Researcher: The target is a lipoyl-binding domain-containing protein from Alphaproteobacteria, possibly just one domain of it, and the binder is an antibody Fv.

Target: MVEIRISSDLWDANVNPEGIIANWFYPDGSAVAAGATITELMVEKTTFDITAPSAGILHIAVPKDGVVKPGMVVGTIDAA

Starting binder: VH: QITLKESGPTLVKPTQTLTLTCTFSGFSLADGKGLVSWIRQPPGKALEWLASIFGLGSKKYNPSLKSRLTVTKDTSKNQVVLTMTNMDPVDTATYYCARRYDGPEGYWGQGTLVTVSS VL: DIQMTQSPSSLSTSVGDRVTITCRASQDIGYDLAWYQQKPGKAPKLLIYDIYLLASGVASRFSGSGSGTDFTFTISSLQPEDVATYFCQQYLNGTSTFGQGTKLEIK

Structure prediction before any mutation:
């Protein structure tokens, strides 16, 4: 199991403490390739693309419109 | 392809102000994403982080050097500028700029050696 | 301020040997731990981030492990091209502190 983690410094949490999941490009339980863009976050009109750290089966923990913070786990990838 | 390149003087006298420019391509700070860091390495010694500037505009400085450092960006030119005041011979180092996006610094410039000498 | 203590400071071993380098953070840094390789006259090259994730294009003989404050970098079978200095970095919250490095040589 590999965690999908938002980097603790993807944006400055002291300036913008929270963002949201704008989109998941793959459904929960689907197969993803390493490096595929799997989710998009939004912080104050800026979007951030998050890629899969490994290949495997995606498990979404924070759904679309969910609140996110730097350092937070938003899902996992299980090797098939 | 992401590239970064440091430019500025290679020889500075004690007490002078150093100004270094990082020019980059393959990404933009105008879209608010990621950050650019300045990091130095004295000959034969450890890397030392100096400052970072986020695409969203905030800045962070090494606390031990904060009073001497200013980092700014010019998003239209794809540049980040570091200013370091009151240079001393102990500040002789190779100065790097690097890009961080969703992880640590994955893209580094080649570095520029700055010598501080009378 | 977060201090990174790396050991050993130097290591001499043979091609094919397993290499282990450790790093200790002065406080919990979560997963924000990276390992770099640096050859003389060159910029650092990122090998591992988030403790154990390989950077793109990095050989699988490189690995990382650990948690919280104690971290380990491993080369499973040393190759001649791996002669370099290796160092850890914490990158929590947009800051950065580097270990002093481990010089790896082949005897």
């Amino acid at each position: 199991m590999v965690e999908i983690r938002i980097s603790s410094d993807l944006w400055d949490a002291n300036v913008n403490p929270e963002g949201i999941i704008a989109n998941w490009f793959y459904p929960d339980g689907s197969a993803v390739a390493a490096g595929a863009t799997i989710t998009e976050l939004m912080v104050e009109k800026t979007t951030f693309d998050i890629t899969a750290p490994s290949a495997g089966i995606l498990h979404i923990a924070v759904p679309k419109d969910g609140v996110v913070k730097p350092g937070m786990v938003v899902g996992t990838i299980d090797a098939a | 392809q992401i590239t970064l390149k440091e430019s500025g003087p290679t020889l500075v006298k004690p007490t002078q102000t150093l100004t270094l420019t990082c020019t980059f391509s393959g990404f933009s700070l105008a879209d608010g994403k990621g950050l650019v860091s300045w990091i130095r390495q004295p000959p034969g010694k450890a890397l030392e982080w100096l400052a970072s500037i986020f695409g969203l505009g905030s800045k962070k400085y090494n606390p031990s050097l904060k009073s001497r450092l200013t980092v700014t960006k010019d998003t239209s030119k794809n540049q980040v500028v570091l200013t370091m005041t009151n240079m001393d011979p102990v500040d002789t180092a190779t100065y790097y700029c690097a890009r961080r996006y969703d992880g640590p610094e994955g893209y580094w410039g080649q570095g520029t050696l700055v010598t501080v000498s009378s | 301020d977060i201090q990174m203590t790396q050991s050993p400071s130097s290591l001499s071993t043979s091609v094919g040997d397993r290499v282990t380098i450790t790093c200790r953070a002065s406080q919990d840094i979560g997963y924000d731990l990276a390992w770099y390789q640096q050859k003389p006259g060159k910029a650092p090259k990122l090998l591992i981030y988030d403790i154990y994730l390989l950077a793109s294009g990095v050989a699988s003989r490189f690995s990382g492990s650990g948690s919280g404050t104690d971290f380990t970098f491993t080369i499973s079978s040393l190759q001649p091209e791996d002669v370099a200095t290796y160092f850890c970095q914490q990158y929590l919250n947009g800051t950065s502190t580097f270990g002093q490095g481990t010089k790896l040589e082949i005897k």

Where do they meet?

Modeller: Mainly at the target's loop from S7 to D12 and its strand from T46 to D49, with R5 and P53 also involved. Numbering is sequential along each chain; binder residues are marked heavy or light, and the rest are the target's. All structures and binding effects here are computed, not measured.

Researcher: Heavy D102, in CDR-H3, hydrogen-bonds to the S7 backbone. Does heavy D102Q weaken or strengthen the association?

Modeller: It is predicted to strengthen it, and becomes the baseline. Glutamine bonds to the R5 and S7 backbones and lies against I6, S7 and I50. Those contacts may help, as may shedding a negative charge near an acidic loop.

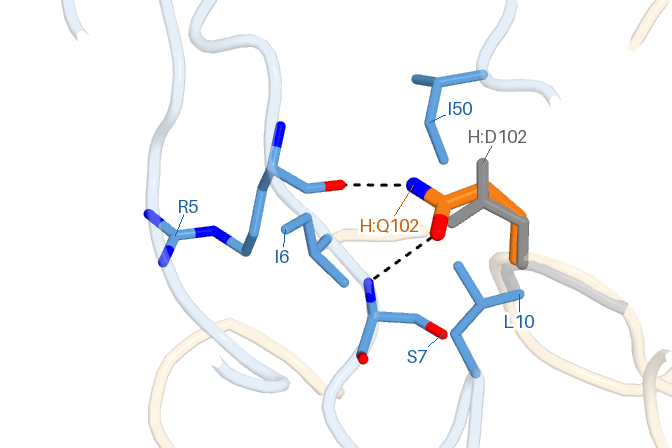
Heavy D102Q near R5, I6, S7, L10 and I50, with the old side chain gray, the new one orange and target residues blue. Only one of the repeated predictions is pictured each time, with dashes for its possible hydrogen bonds; the discussion ignores those that don't recur across predictions.

Researcher: Light Y31, in CDR-L1, rests against R5. Explain briefly how light Y31H changes binding.

Modeller: It leaves predicted binding about as is, so the baseline stays. Histidine also meets R5, which gains a salt bridge to light D50. Either ring apparently serves.

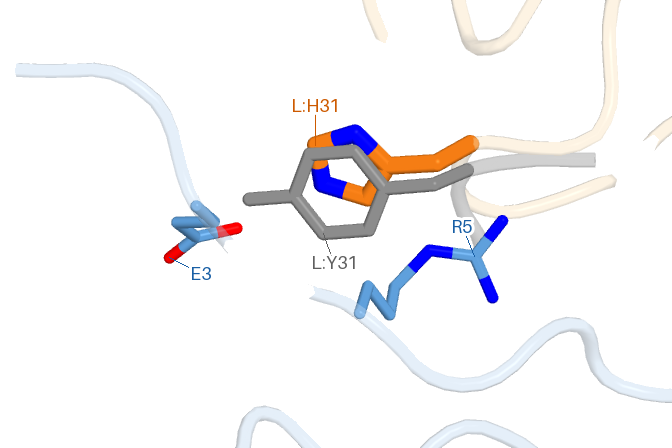
Light Y31H beside target E3 and R5.

Researcher: Take heavy G32F+L56N+Y101L, spanning the heavy CDRs. The glycine grazes T46 and F48, and the leucine N16 and T46; the tyrosine contacts L10 and F48 and bonds to the D49 backbone. True or false: this variant binds less well than the baseline.

Modeller: True, far less well in the prediction. Heavy L101 keeps only L10, heavy F32 has no stable contact, and heavy N56 skims V15 and N16. Losing tyrosine's hold on the strand is a plausible cause, but the edits aren't separated.

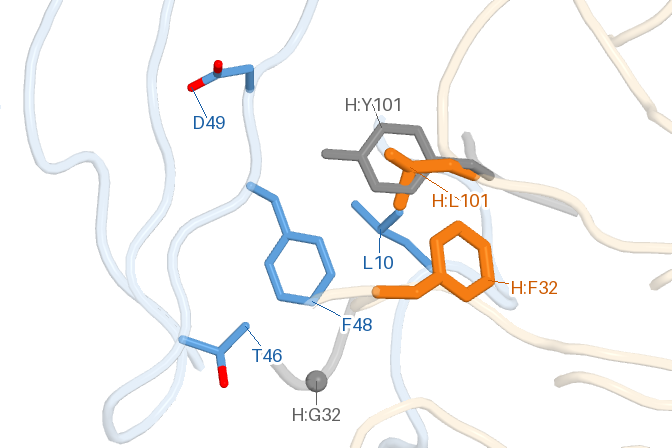
Heavy Y101L and G32F with target L10, T46, F48 and D49.

Researcher: Heavy R100, in CDR-H3, forms a salt bridge with D9. Hypothetically, would heavy R100Y make binding worse or better?

Modeller: Neither, as modelled, and it isn't kept. Tyrosine touches D9 without the bridge, while other contacts come and go. That charge pair seems dispensable.

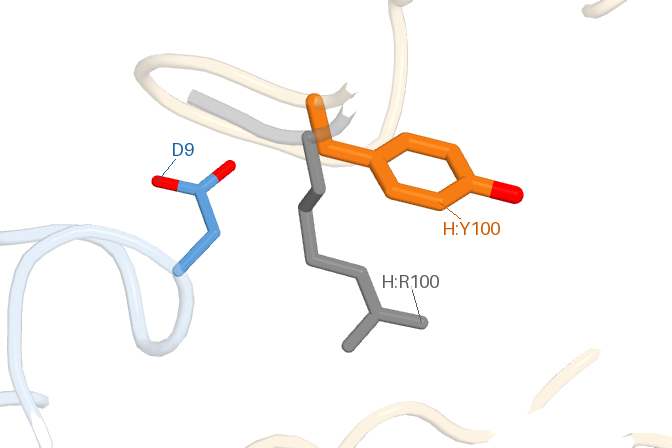
Heavy R100Y beside target D9.

Researcher: What's the likely effect of heavy G55S + light Y31H + light Y91S? The CDR-H2 glycine has no stable contact, light Y31 meets R5, and light Y91, in CDR-L3, brushes S8 and D9.

Modeller: Likely a gain in predicted binding, and all three edits enter the baseline. Heavy S55 reaches F48, heavy L35 meets D9 and heavy L56 meets T46, while both light positions keep their contacts. Light Y31H alone is neutral, which points toward the serines without singling out either.

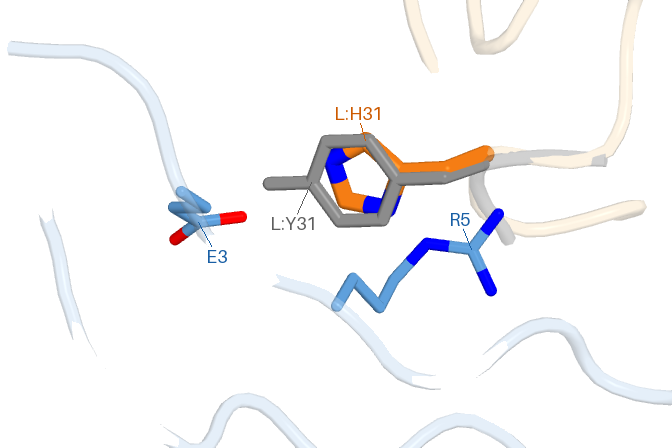
The light Y31H edit with target E3 and R5.

Researcher: Light H31 now sits against R5. Does light H31E weaken or strengthen the association?

Modeller: It weakens it greatly in the prediction. Glutamate forms a salt bridge with R5 but lies close to E3, and heavy S55 and Q102 lose contacts. Repulsion from E3 may outweigh the bridge.

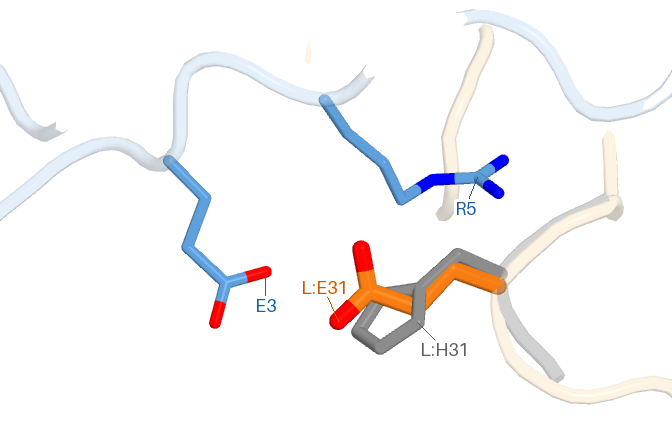
Light H31E with target E3 and R5.

Researcher: Heavy E105, in CDR-H3, has no lasting target contact. How does heavy E105K change binding?

Modeller: It boosts predicted binding and is carried forward. Lysine has no lasting contact either, and the shifts elsewhere don't explain the gain. Reversing the charge may suit this acidic site from a distance.

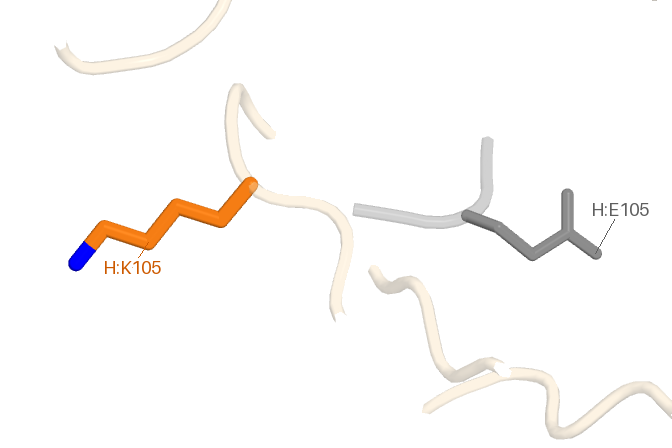
Heavy E105K, with the old binder laid onto the new pose and no target residue near enough to draw.

Researcher: Heavy Y101 touches L10 and hydrogen-bonds to D49's backbone and side chain. True or false: heavy Y101H no longer binds as well as the baseline.

Modeller: True, predicted binding falls sharply. Histidine only grazes L10, the D49 bonds vanish, and heavy S55 loses F48. The shorter ring probably cannot match tyrosine's reach.

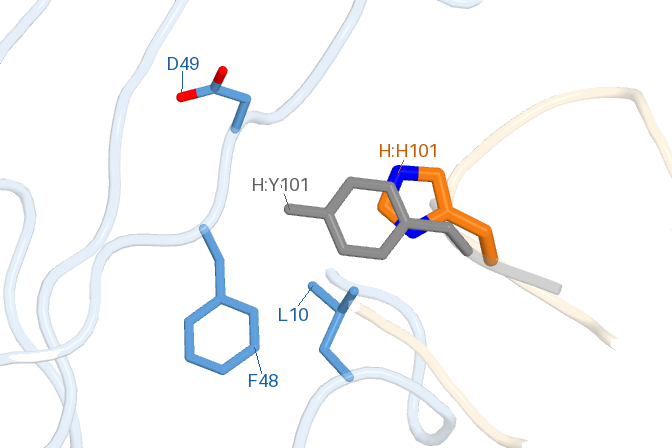
Heavy Y101H near target L10, F48 and D49.

Researcher: Would heavy K33F + heavy G106N + light H31Y make binding worse or better? The CDR-H1 lysine bonds to the T47 backbone and touches F48, the CDR-H3 glycine has no stable contact, and the histidine rests on R5 and bonds to it.

Modeller: Neither, by prediction, so the baseline stands. Neither new heavy residue holds the target, and light Y31 touches R5 without the bond. New contacts elsewhere with D9 and L10 may compensate.

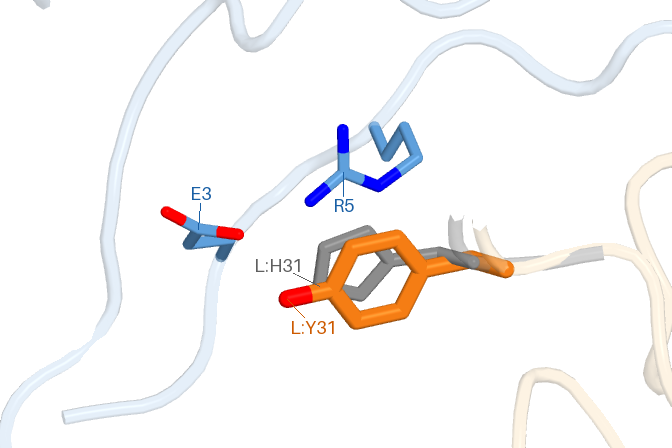
Light H31Y beside target E3 and R5.

Researcher: Light N93, in CDR-L3, bonds to S8 through its own backbone. What's the likely effect of light N93L?

Modeller: Likely no real change in computed binding, and it isn't adopted. The bond persists, presumably because it needs no particular side chain.

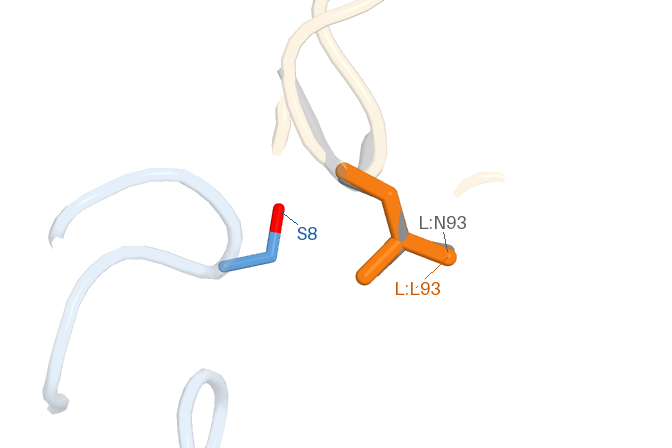
Light N93L beside target S8.

Researcher: Light L53, in CDR-L2, leans on the target's P53. Does light L53V weaken or strengthen the association?

Modeller: It is predicted to weaken it. Valine scarcely reaches the proline, so being one carbon shorter probably costs hydrophobic contact.

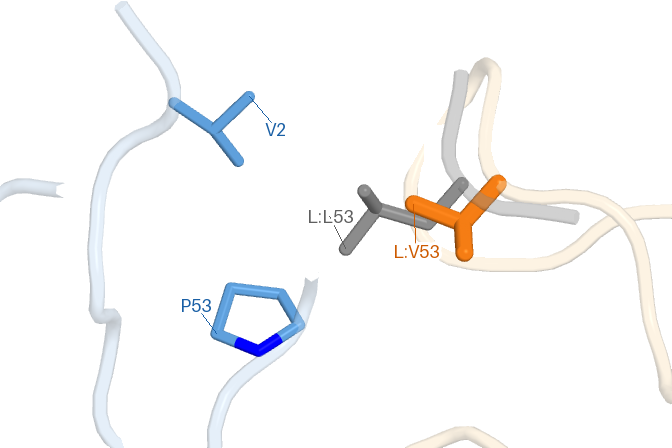
Light L53V with target V2 and P53.

Researcher: Heavy S55 touches F48. Explain briefly how heavy S55L changes binding.

Modeller: It erodes modelled binding. Leucine finds no stable contact, and heavy Q102 loses its bond to R5. Although F48 is hydrophobic, the space beside it may only suit a small residue.

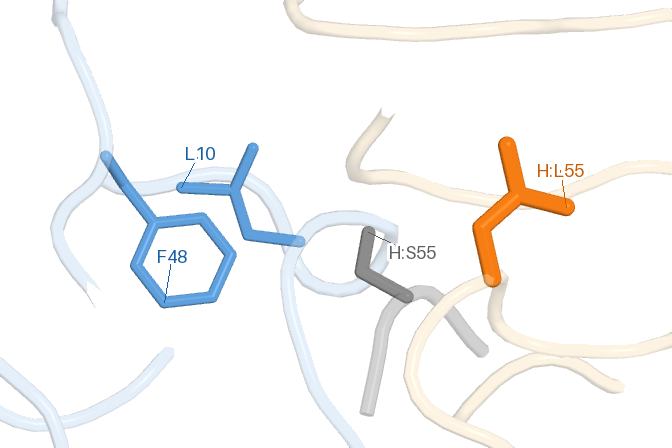
Heavy S55L near target L10 and F48.

Researcher: Heavy Q102 bonds to the R5 and S7 backbones and touches S7 and I50. True or false: heavy Q102G binds less well than the baseline.

Modeller: False; it is predicted to bind better and becomes the baseline. Glycine merely brushes S7, D9 and L10, while heavy Y101 gains close contact with D49. Glycine may let the loop settle, and glutamine's earlier benefit may owe more to removing aspartate than to its own contacts.

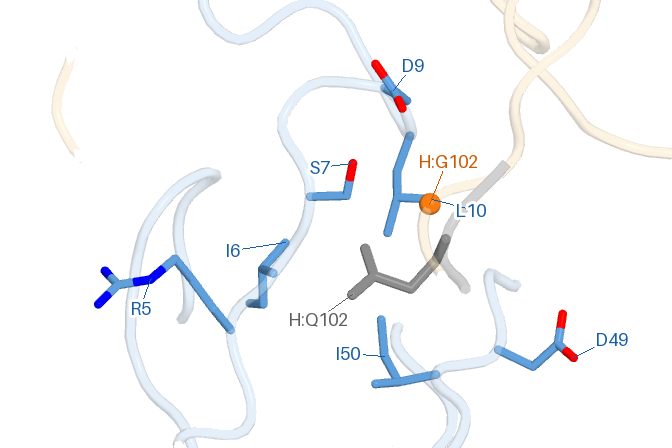
Heavy Q102G among target R5, S7, D9, L10, D49 and I50.

Researcher: Heavy S58, in CDR-H2, touches and hydrogen-bonds to D12. Hypothetically, would heavy S58K be worse or better?

Modeller: Far worse, as modelled. Lysine lies against D12 and V15 with neither a hydrogen bond nor a salt bridge, and heavy Y101 loses part of its hold on D49. Fit seems to matter more here than opposite charge.

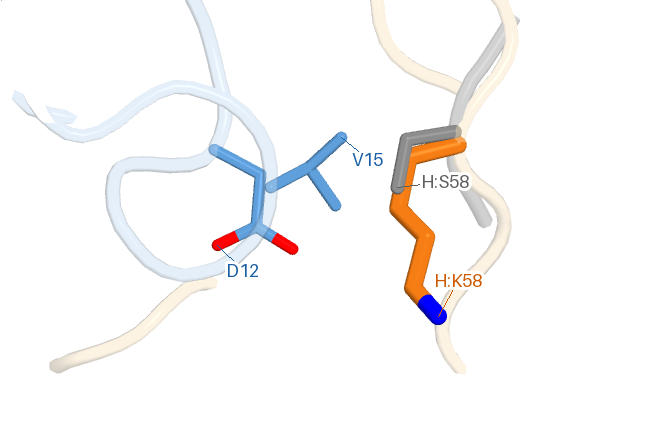
Heavy S58K with target D12 and V15.

Researcher: Heavy Y101 now contacts L10, F48 and D49, hydrogen-bonding to the aspartate. What's the likely effect of heavy Y101S?

Modeller: Likely a loss in predicted binding. Serine only skims D9 and L10, and heavy S55 loses F48. A hydroxyl without the ring's reach appears insufficient.

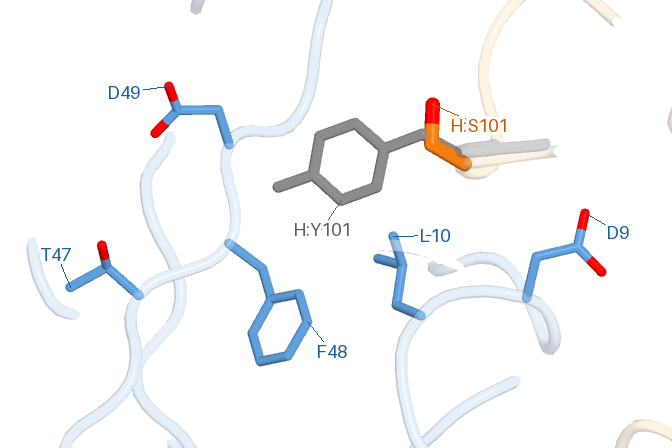
Heavy Y101S near target D9, L10, T47, F48 and D49.

Researcher: Heavy D31, in CDR-H1, has no persistent contact. Does heavy D31T weaken or strengthen the association?

Modeller: It does neither in the prediction, so the baseline stays. Threonine finds no partner either, and removing an acid evidently doesn't help everywhere.

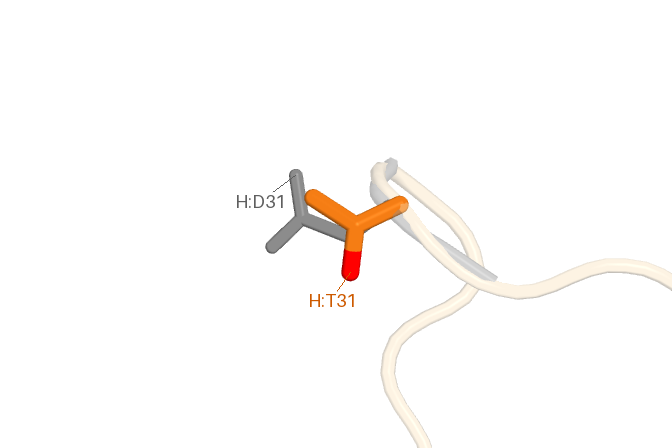
Heavy D31T, with no target residue near enough to draw.

Researcher: How does heavy F54N+S55A+Y101M change binding? The CDR-H2 phenylalanine lies against D9, W11 and D12, the serine against F48, and the tyrosine against L10, F48 and D49.

Modeller: It severely erodes predicted binding. The binder cannot be placed reliably, so the new contacts are unknown. Removing two aromatic anchors may be responsible, though no single edit can be blamed.

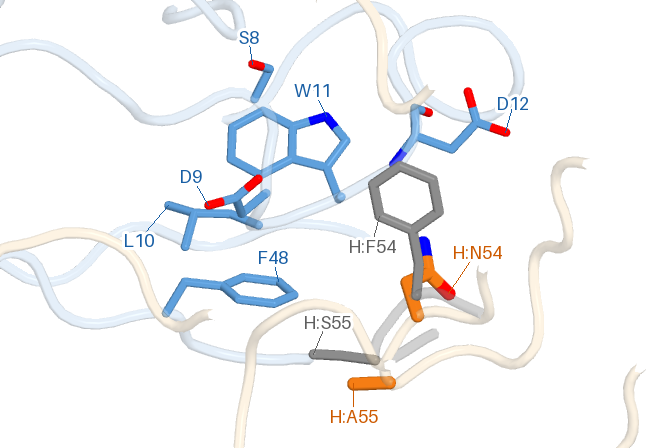
Heavy F54N and S55A, laid onto the earlier design's pose, with target S8 through D12 and F48.

Researcher: Light L53 still rests on target P53. True or false: light L53V, made on the present baseline, binds less well.

Modeller: True, and this time the predicted loss is large. Valine just grazes V2 and P53, and heavy Y101 loses a bond to D49. New backbone bonds from heavy G102 to D9 and light S91 to S8 apparently cannot compensate.

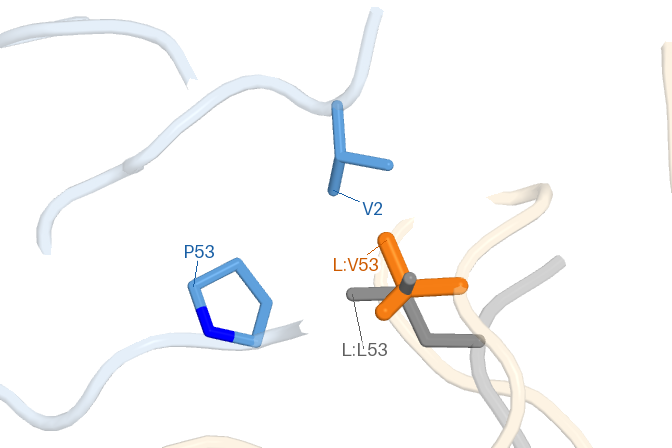
Light L53V beside target V2 and P53.

Researcher: Which design is best overall?

Modeller: The one carrying heavy G55S+D102G+E105K and light Y31H+Y91S. It is predicted to bind far better than the start, with a confidently modelled interface.

Its sequence: VH: QITLKESGPTLVKPTQTLTLTCTFSGFSLADGKGLVSWIRQPPGKALEWLASIFSLGSKKYNPSLKSRLTVTKDTSKNQVVLTMTNMDPVDTATYYCARRYGGPKGYWGQGTLVTVSS VL: DIQMTQSPSSLSTSVGDRVTITCRASQDIGHDLAWYQQKPGKAPKLLIYDIYLLASGVASRFSGSGSGTDFTFTISSLQPEDVATYFCQQSLNGTSTFGQGTKLEIK

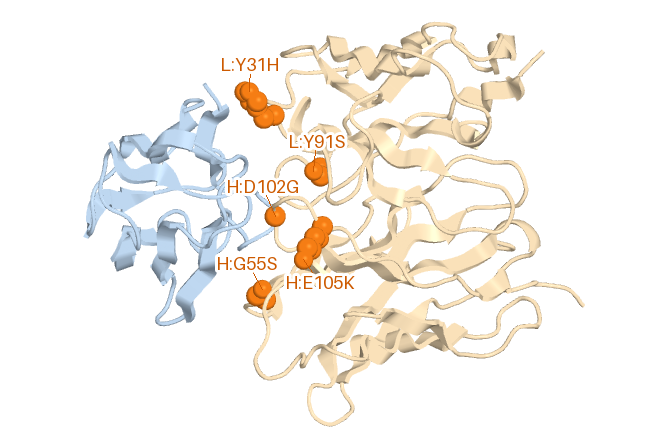
The final complex, with the target pale blue, the binder pale orange and side chains that differ from the start as orange spheres.

Researcher: What does this target want from a binder?

Modeller: The predictions favor tyrosine at heavy 101, spanning L10, F48 and D49, a small hydrogen-bonding residue at heavy 58 for D12, and leucine's reach at light 53 for target P53. They also favor a small side chain at heavy 55 beside F48, glycine at heavy 102, lysine over glutamate at heavy 105, and a ring at light 31 against R5. The best model keeps heavy F54 on the loop around W11, heavy K60 paired with D12 and light D32 bonded to S8, though none is edited alone.

They argue against acids at light 31 or heavy 102, bulk at heavy 55 or 58, and shorter side chains at heavy 101 or light 53.